Student: The target is a DsrE/DsrF/DrsH-like family protein from Neokomagataea.

Target sequence: MSKPLFISLADNSWQRAHYAFVLAASSLSIGRPVTLFAGGLSVFSLTHQWSNLINITPDHVLIDRNVASLQELRDACLEMGGVFLACEAGMALAKIMPEDLIDGVEASGMVRFLAEIGDNSMIVV

Starting nanobody: QVKLEESGGGSVQAGGSLRLSCAASGHIPRVSAMGWFRQVPGKEREGVARITSSGRSTWYADSVRDRFTISQDNAKNTVYLQMNSLKLEDTAIYYCTLRDFFPRGGVLVQDVWGQGTQVTVSS

Here is the predicted structure of the unmutated complex.
Amino acid sequence: MSKPLFISLADNSWQRAHYAFVLAASSLSIGRPVTLFAGGLSVFSLTHQWSNLINITPDHVLIDRNVASLQELRDACLEMGGVFLACEAGMALAKIMPEDLIDGVEASGMVRFLAEIGDNSMIVV
Amino acid sequence: QVKLEESGGGSVQAGGSLRLSCAASGHIPRVSAMGWFRQVPGKEREGVARITSSGRSTWYADSVRDRFTISQDNAKNTVYLQMNSLKLEDTAIYYCTLRDFFPRGGVLVQDVWGQGTQVTVSS
Repeated sequence: MSKPLFISLADNSWQRAHYAFVLAASSLSIGRPVTLFAGGLSVFSLTHQWSNLINITPDHVLIDRNVASLQELRDACLEMGGVFLACEAGMALAKIMPEDLIDGVEASGMVRFLAEIGDNSMIVV
Repeated sequence: QVKLEESGGGSVQAGGSLRLSCAASGHIPRVSAMGWFRQVPGKEREGVARITSSGRSTWYADSVRDRFTISQDNAKNTVYLQMNSLKLEDTAIYYCTLRDFFPRGGVLVQDVWGQGTQVTVSS
């Protein structure tokens, strides 16, 4: 039984979000459970339209260079049972509604996330 | 190893339609994406359309958006590219691809490529 990986994402950078999903998808692929918590404006990384992230690499560049896109990584994570939490305070700050989130994302708070982590370590991206 | 078998190419007049098929066989990854690239001789390959194995995510190049539709039949491990309102500039060799997101457990993405099928659009 692999030790769970907890990832906290706090930045509205597309590059950091993409790498956080690389970490999440890769961990899931080797059998390690993952919970990813998007805090602050990083909640945009869990929305249907992520145009409010900064420094976005366009999808056609990723596809042409054989790099997994943000959509593909999020889809892979959800298919493999990854848990995505959107910070309720972050959603309020970003003015996102639950229907703006991709299917499978749960709204949550930092207290719940910390309680789930318990004594396990967390990676902040 | 995964093998891809392409079909459905050929010649058609501008404004016409074609439907490409690509069937995957062998050891097919659970988490993957399938789709199409195309290449005009002397130019670089360009992505055309892609769909993830879950069906949740599709992508289309701007040049084909609203004219081409990618779909899948997972029971047959097959994807289809419906190409409508074809234009002269759609003439190319179309390659089916399958992307395995986690080959050998890493972040390195490997694509499997079909042999290619010619699509020719004439006036």

Tutor: Every structure and outcome here is a computed prediction, and real binding may differ.

Student: Numbering sequentially along each chain, the first step changes the nanobody's Ala33 to Thr and Asp111 to Thr. How does it fare?

Tutor: It ranks far better and becomes the template, the design that later changes build on. In CDR1, Ala33 only grazes the target's Glu72, while Thr packs against it and adds a hydrogen bond. Position 111 in CDR3 stays marginal, and the nanobody's Ser53 and Ser54 gain hydrogen bonds to the target's Glu79. The threonine hydroxyl meeting a carboxylate plausibly helps, though neither change appears alone.

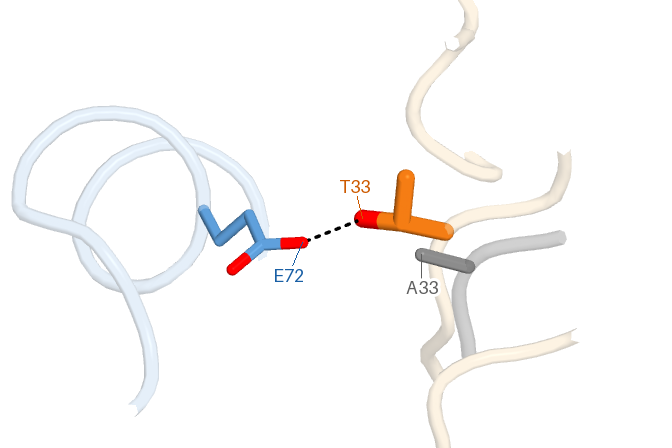
Ala33 to Thr beside Glu72, with the old side chain gray, the new one orange and target residues blue. These views use one predicted model apiece and draw its polar contacts as dashes; the text follows the consensus of the predictions, so the two can differ.

Student: What about Ser54 to Gly with Val109 to Pro?

Tutor: That ranks far worse. In CDR2, Gly54 gives up serine's packing and backbone hydrogen bond with the target's Glu79. Val109 in CDR3 lies against the target's loop at Asn66, Val67 and Ala68, pairing backbone to backbone with Asn66. Proline, which has no amide hydrogen, keeps a hydrogen bond but loses the packing. Either loss could matter.

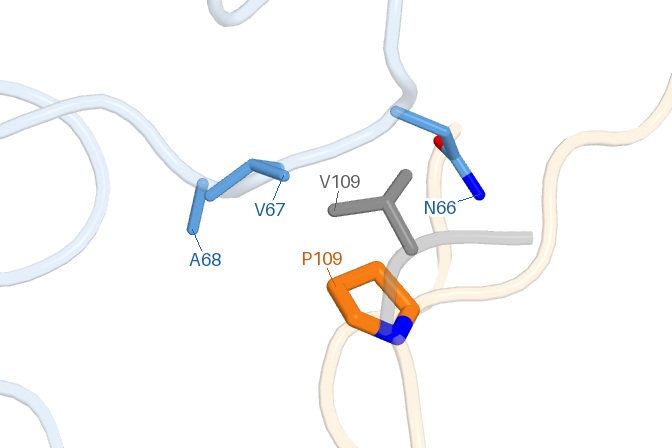
Val109 to Pro, with the target's Asn66, Val67 and Ala68.

Student: And Thr33 to Glu, together with Ser54 to Gly?

Tutor: Far worse than the template. Glu33 replaces a hydrogen bond to the target's Glu72 with a negative charge right beside it, which should repel. Gly54 again lets go of the target's Glu79, so the blame may be shared.

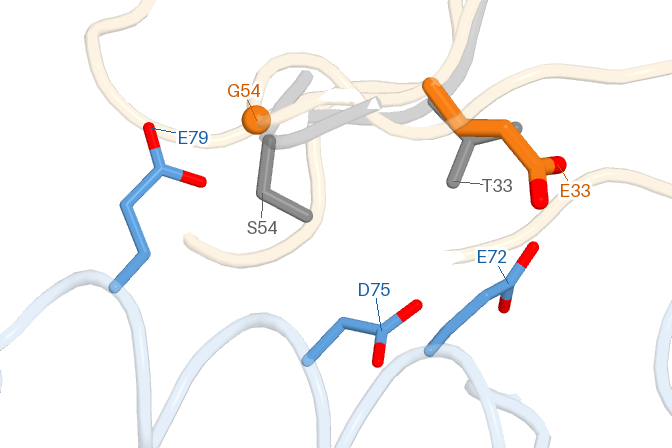
Thr33 to Glu and Ser54 to Gly, with the target's Glu72, Asp75 and Glu79.

Student: Next come Asp100 to Asn, Phe102 to Asp, Val107 to Ala and Gln110 to Thr, all in CDR3.

Tutor: This ranks better, and all four carry into the new template. Ala107 trades valine's packing on the target's Val22 for a backbone pairing with Ala68. Asp102 abandons phenylalanine's patch on the target, Ala25, Ser29 and Met80, which the nanobody's Pro103 now covers. Positions 100 and 110 make no lasting contact either way. The nanobody shifts, bringing its framework residues Phe37 against the target's Asp59 and Ile63, and Glu44 to His60. The new seating may explain the gain, but no single change can be credited.

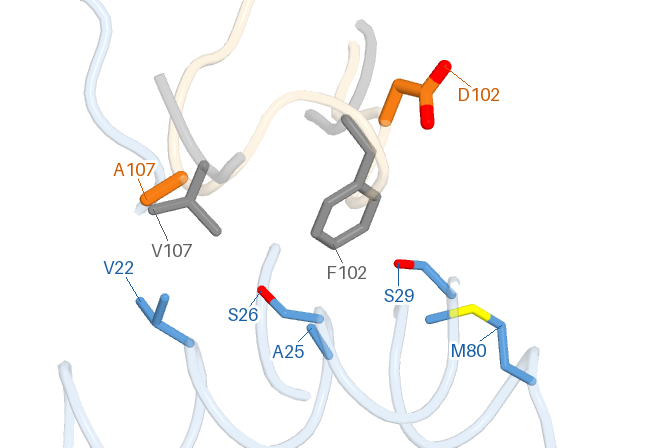
Val107 to Ala and Phe102 to Asp, with the target's Val22, Ala25, Ser26, Ser29 and Met80.

Student: How do Arg56 to Ala, Phe101 to Trp, Arg104 to Tyr and Thr111 to Val do?

Tutor: They rank far worse. Arg56 in CDR2 forms salt bridges with the target's Asp75 and Glu79, packs on Leu78 and pairs backbones with Asp103; alanine keeps almost nothing. Trp101 reaches the target's Ala25 but leaves Ala68, Glu72 and Ala76, Val111 leaves Ile63, and position 104 stays peripheral. The pose moves too. Removing a positive charge from so acidic a surface is a likely contributor.

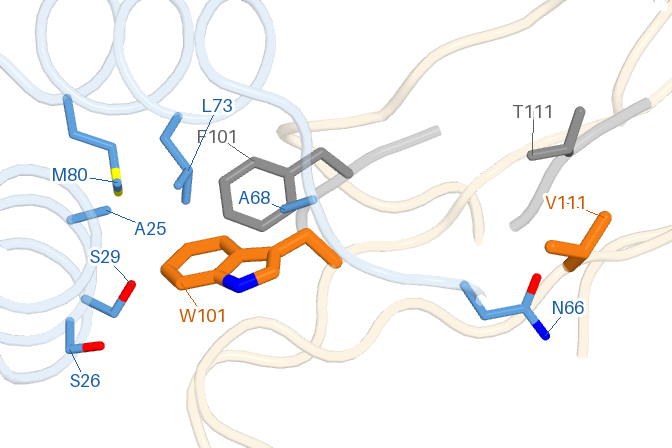
Phe101 to Trp and Thr111 to Val, with target residues including Ala25, Asn66, Ala68 and Leu73.

Student: Suppose we take Val31 to Lys, Arg50 to Ser, Ser54 to Tyr and Phe101 to Trp.

Tutor: The result ranks far worse. Lys31 loses valine's packing on the target's Ala76 and Glu79, so a positive charge near acids does not guarantee a contact. Ser50 still bonds to the target's Gln71 but cannot form arginine's salt bridge with Asp59. Tyr54 swaps a hydrogen bond to Asp75 for packing, and the nanobody's Arg56 loses both salt bridges. Trp101 keeps phenylalanine's contacts here, which suggests the trouble lies elsewhere.

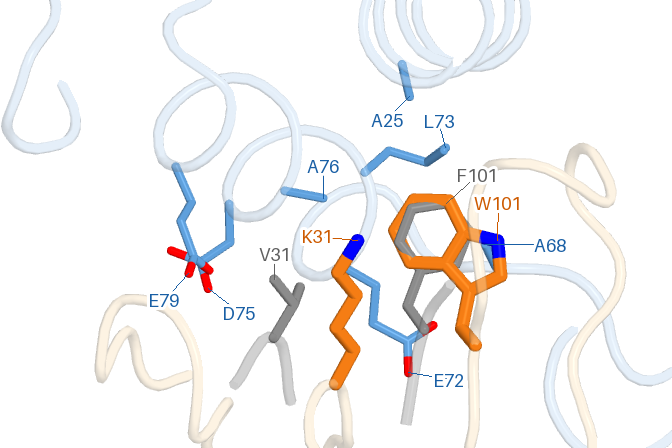
Phe101 to Trp and Val31 to Lys, with target residues including Ala68, Leu73, Ala76 and Glu79.

Student: What happens with Thr52 to Ser, Ser54 to Lys, Arg99 to Gln and Pro103 to Ile?

Tutor: The design ranks far worse. Arg99 in CDR3 packs on the target's Ile63, bonds to the Val67 backbone and makes a salt bridge with Glu72; the shorter, neutral glutamine holds none of these. Ile103 slips off proline's patch, and the pose shifts. Ser52 gains a hydrogen bond to the target's Asp75 and Lys54 a salt bridge with Glu79, apparently too little to compensate.

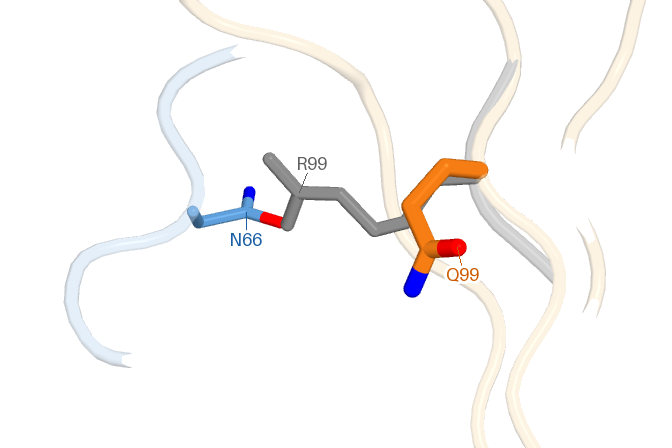
Arg99 to Gln near the target's Asn66, with the old binder laid onto the new pose.

Student: And Thr52 to Asn with Arg56 to His?

Tutor: That pair ranks far worse. Asn52 adds a hydrogen bond to the target's Asp75 but stops packing on Gln71. Histidine is shorter than arginine and mostly uncharged, and His56 only brushes the target's Asp103. The missing salt bridges probably outweigh the new bond.

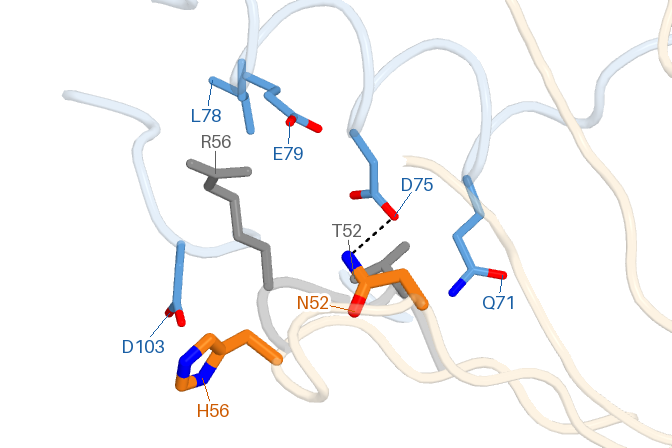
Arg56 to His and Thr52 to Asn, with the target's Gln71, Asp75, Leu78, Glu79 and Asp103.

Student: Now Thr33 to Tyr, Arg56 to Gln, Thr58 to Asn and Val109 to Gln?

Tutor: Together they rank far worse. Tyr33 packs on the target's Glu72 without threonine's hydrogen bond. Gln56 and Asn58 have no stable contacts, so arginine's network and the backbone bond to the target's His48 disappear. Gln109 keeps its backbone pairing with the target's Asn66 but packs only on Ala68. With the pose also moving, these losses cannot be weighed separately.

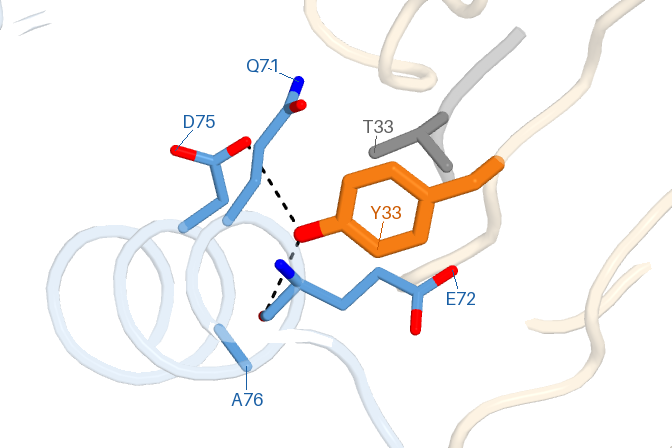
Thr33 to Tyr, with the target's Gln71, Glu72, Asp75 and Ala76.

Student: Where do Thr58 to Ser and Phe101 to Tyr land?

Tutor: They rank about the same, and the template stays. Ser58's backbone bonds to the target's Gln49 instead of His48. Tyr101 keeps the ring's contacts with the target's Ala68, Glu72, Leu73 and Ala76, and adds Ala25. This largely hydrophobic patch seems to accept either ring.

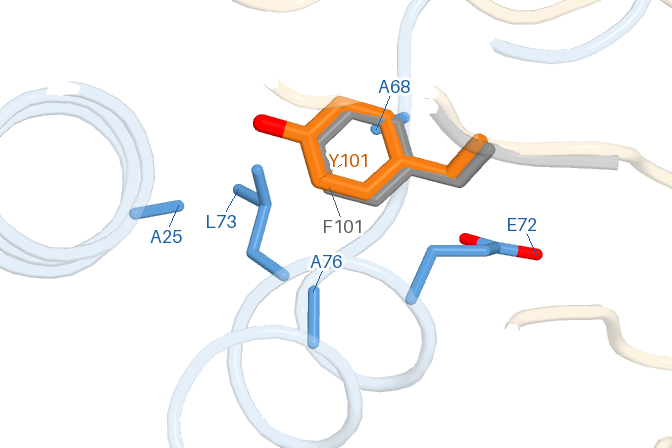
Phe101 to Tyr, with the target's Ala25, Ala68, Glu72, Leu73 and Ala76.

Student: What do Ser57 to Gly and Thr111 to Gln give?

Tutor: A design that ranks far worse. Ser57 in CDR2 hydrogen-bonds to the target's Gln71 and Arg74 and rests on Ile102; glycine, lacking the hydroxyl, barely reaches Gln71. Gln111 loses threonine's packing on the target's Ile63, and the nanobody's Phe37 comes away too. Both small hydroxyl-bearing residues may matter more than their size suggests.

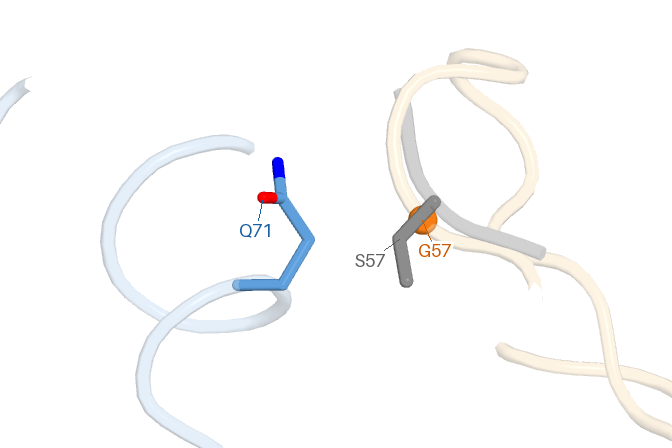
Ser57 to Gly near the target's Gln71, with the old binder laid onto the new pose.

Student: How about Ile51 to Asn and Pro103 to Leu?

Tutor: They rank far worse. Position 51 hardly meets the target's Gln71 in either form. Leu103 keeps the target's Met80 and gains a backbone bond to Ser29, but no longer packs on Ala25 or Ser29. These modest differences do not explain so large a drop. Proline may shape CDR3, or isoleucine may support the nanobody's fold.

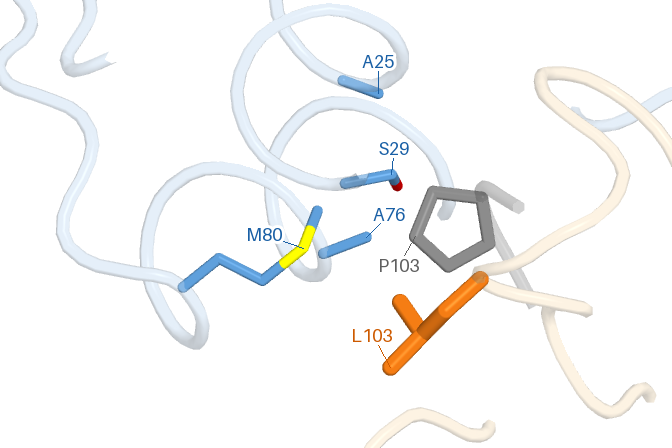
Pro103 to Leu, with the target's Ala25, Ser29, Ala76 and Met80.

Student: Consider Thr52 to Ser, Pro103 to Tyr, Ala107 to Val and Thr111 to Asp.

Tutor: This set ranks far worse. Tyr103 covers proline's patch plus the target's Ser26, and Val107 adds packing on Val22, Ala68 and Leu73. But the pose shifts, Ser52 nearly loses the target, and both Asp111 and the nanobody's Phe37 leave the target's Ile63. Extra packing in one place may come at the cost of fit elsewhere.

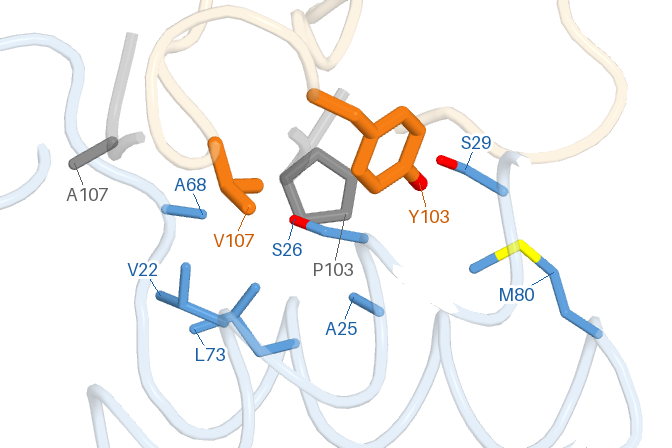
Pro103 to Tyr and Ala107 to Val near target residues including Val22, Ala25 and Met80, with the old binder laid onto the new pose.

Student: And Thr33 to Ser with Arg50 to Pro?

Tutor: Far worse in the ranking. Ser33 preserves both the packing and the hydrogen bond with the target's Glu72. Pro50 loses arginine's salt bridge to the target's Asp59 and its bonds to Gln71, and could distort the strand leading into CDR2. That makes proline the likelier cause.

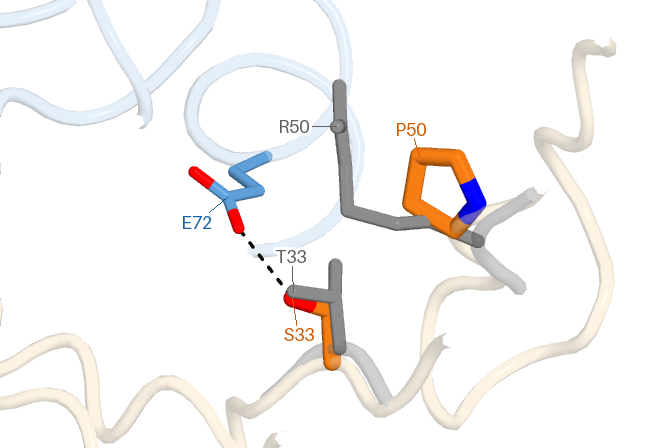
Arg50 to Pro and Thr33 to Ser near the target's Glu72, with the old binder laid onto the new pose.

Student: What of Ile51 to Thr, Arg56 to Glu, Ser57 to Val and Arg99 to Tyr?

Tutor: The variant ranks far worse, and its placement is too uncertain to read contacts from. It removes two arginines that pair with the target's Glu72, Asp75 and Glu79, puts an acid in place of one, and drops the hydroxyl at 57. Poorer charge matching is a reasonable guess.

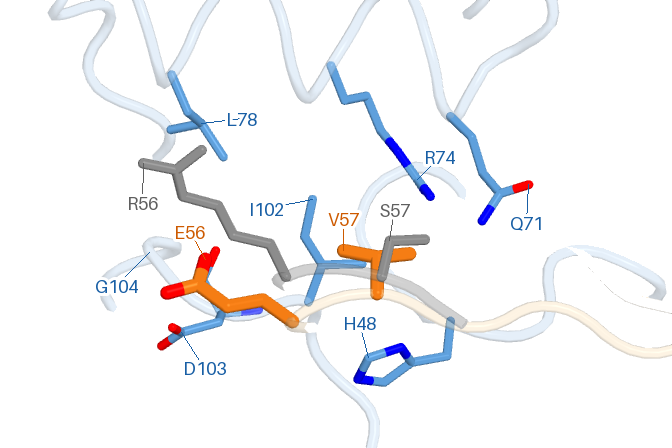
Arg56 to Glu and Ser57 to Val near target residues including Gln71, Arg74 and Asp103, with the variant laid onto the earlier design's pose.

Student: How do Val31 to Ile and Ser54 to Thr compare?

Tutor: They rank about level with the template, which is kept. Ile31 packs on the target's Ala76 and Glu79 just as valine does. Thr54 retains the hydrogen bond to the target's Asp75 and adds some packing. Both preserve the original chemistry, which probably explains the tolerance.

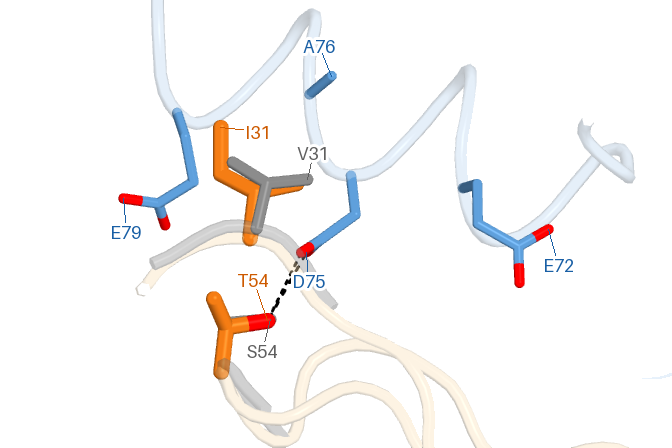
Val31 to Ile and Ser54 to Thr, with the target's Glu72, Asp75, Ala76 and Glu79.

Student: Which design is best overall?

Tutor: The template from step four, carrying Thr33, Asn100, Asp102, Ala107, Thr110 and Thr111. It ranks far better than the start, with a confidently predicted interface.

Its sequence: QVKLEESGGGSVQAGGSLRLSCAASGHIPRVSTMGWFRQVPGKEREGVARITSSGRSTWYADSVRDRFTISQDNAKNTVYLQMNSLKLEDTAIYYCTLRNFDPRGGALVTTVWGQGTQVTVSS

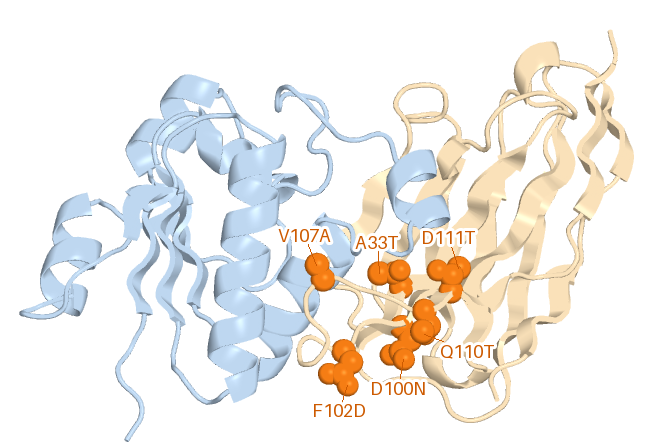
The final complex, target pale blue and nanobody pale orange, with side chains that differ from the start as orange spheres.

Student: So what does this target want from a binder?

Tutor: The predictions favor arginines and small hydroxyl groups facing its acidic helices, though grouped changes leave individual roles inferred. The nanobody's Arg50 meets the target's Asp59, Arg99 meets Glu72, and Arg56 spans Asp75 and Glu79. Hydroxyls at nanobody positions 33, 54 and 57 bond to Glu72, Asp75, and Gln71 with Arg74, respectively.

For packing, they favor Val or Ile at 31, Phe or Tyr at 101, and Pro103 on the target's Ala25, Ser29 and Met80. The nanobody's Ala107 and Val109 pair backbones with the target's loop from Asn66 to Ala68, while its Phe37 and Thr111 cover Ile63.

They argue against replacing those arginines, putting acids at 33 or 56, glycine at 54 or 57, or proline at 50 or 109, and adding bulk that costs existing contacts.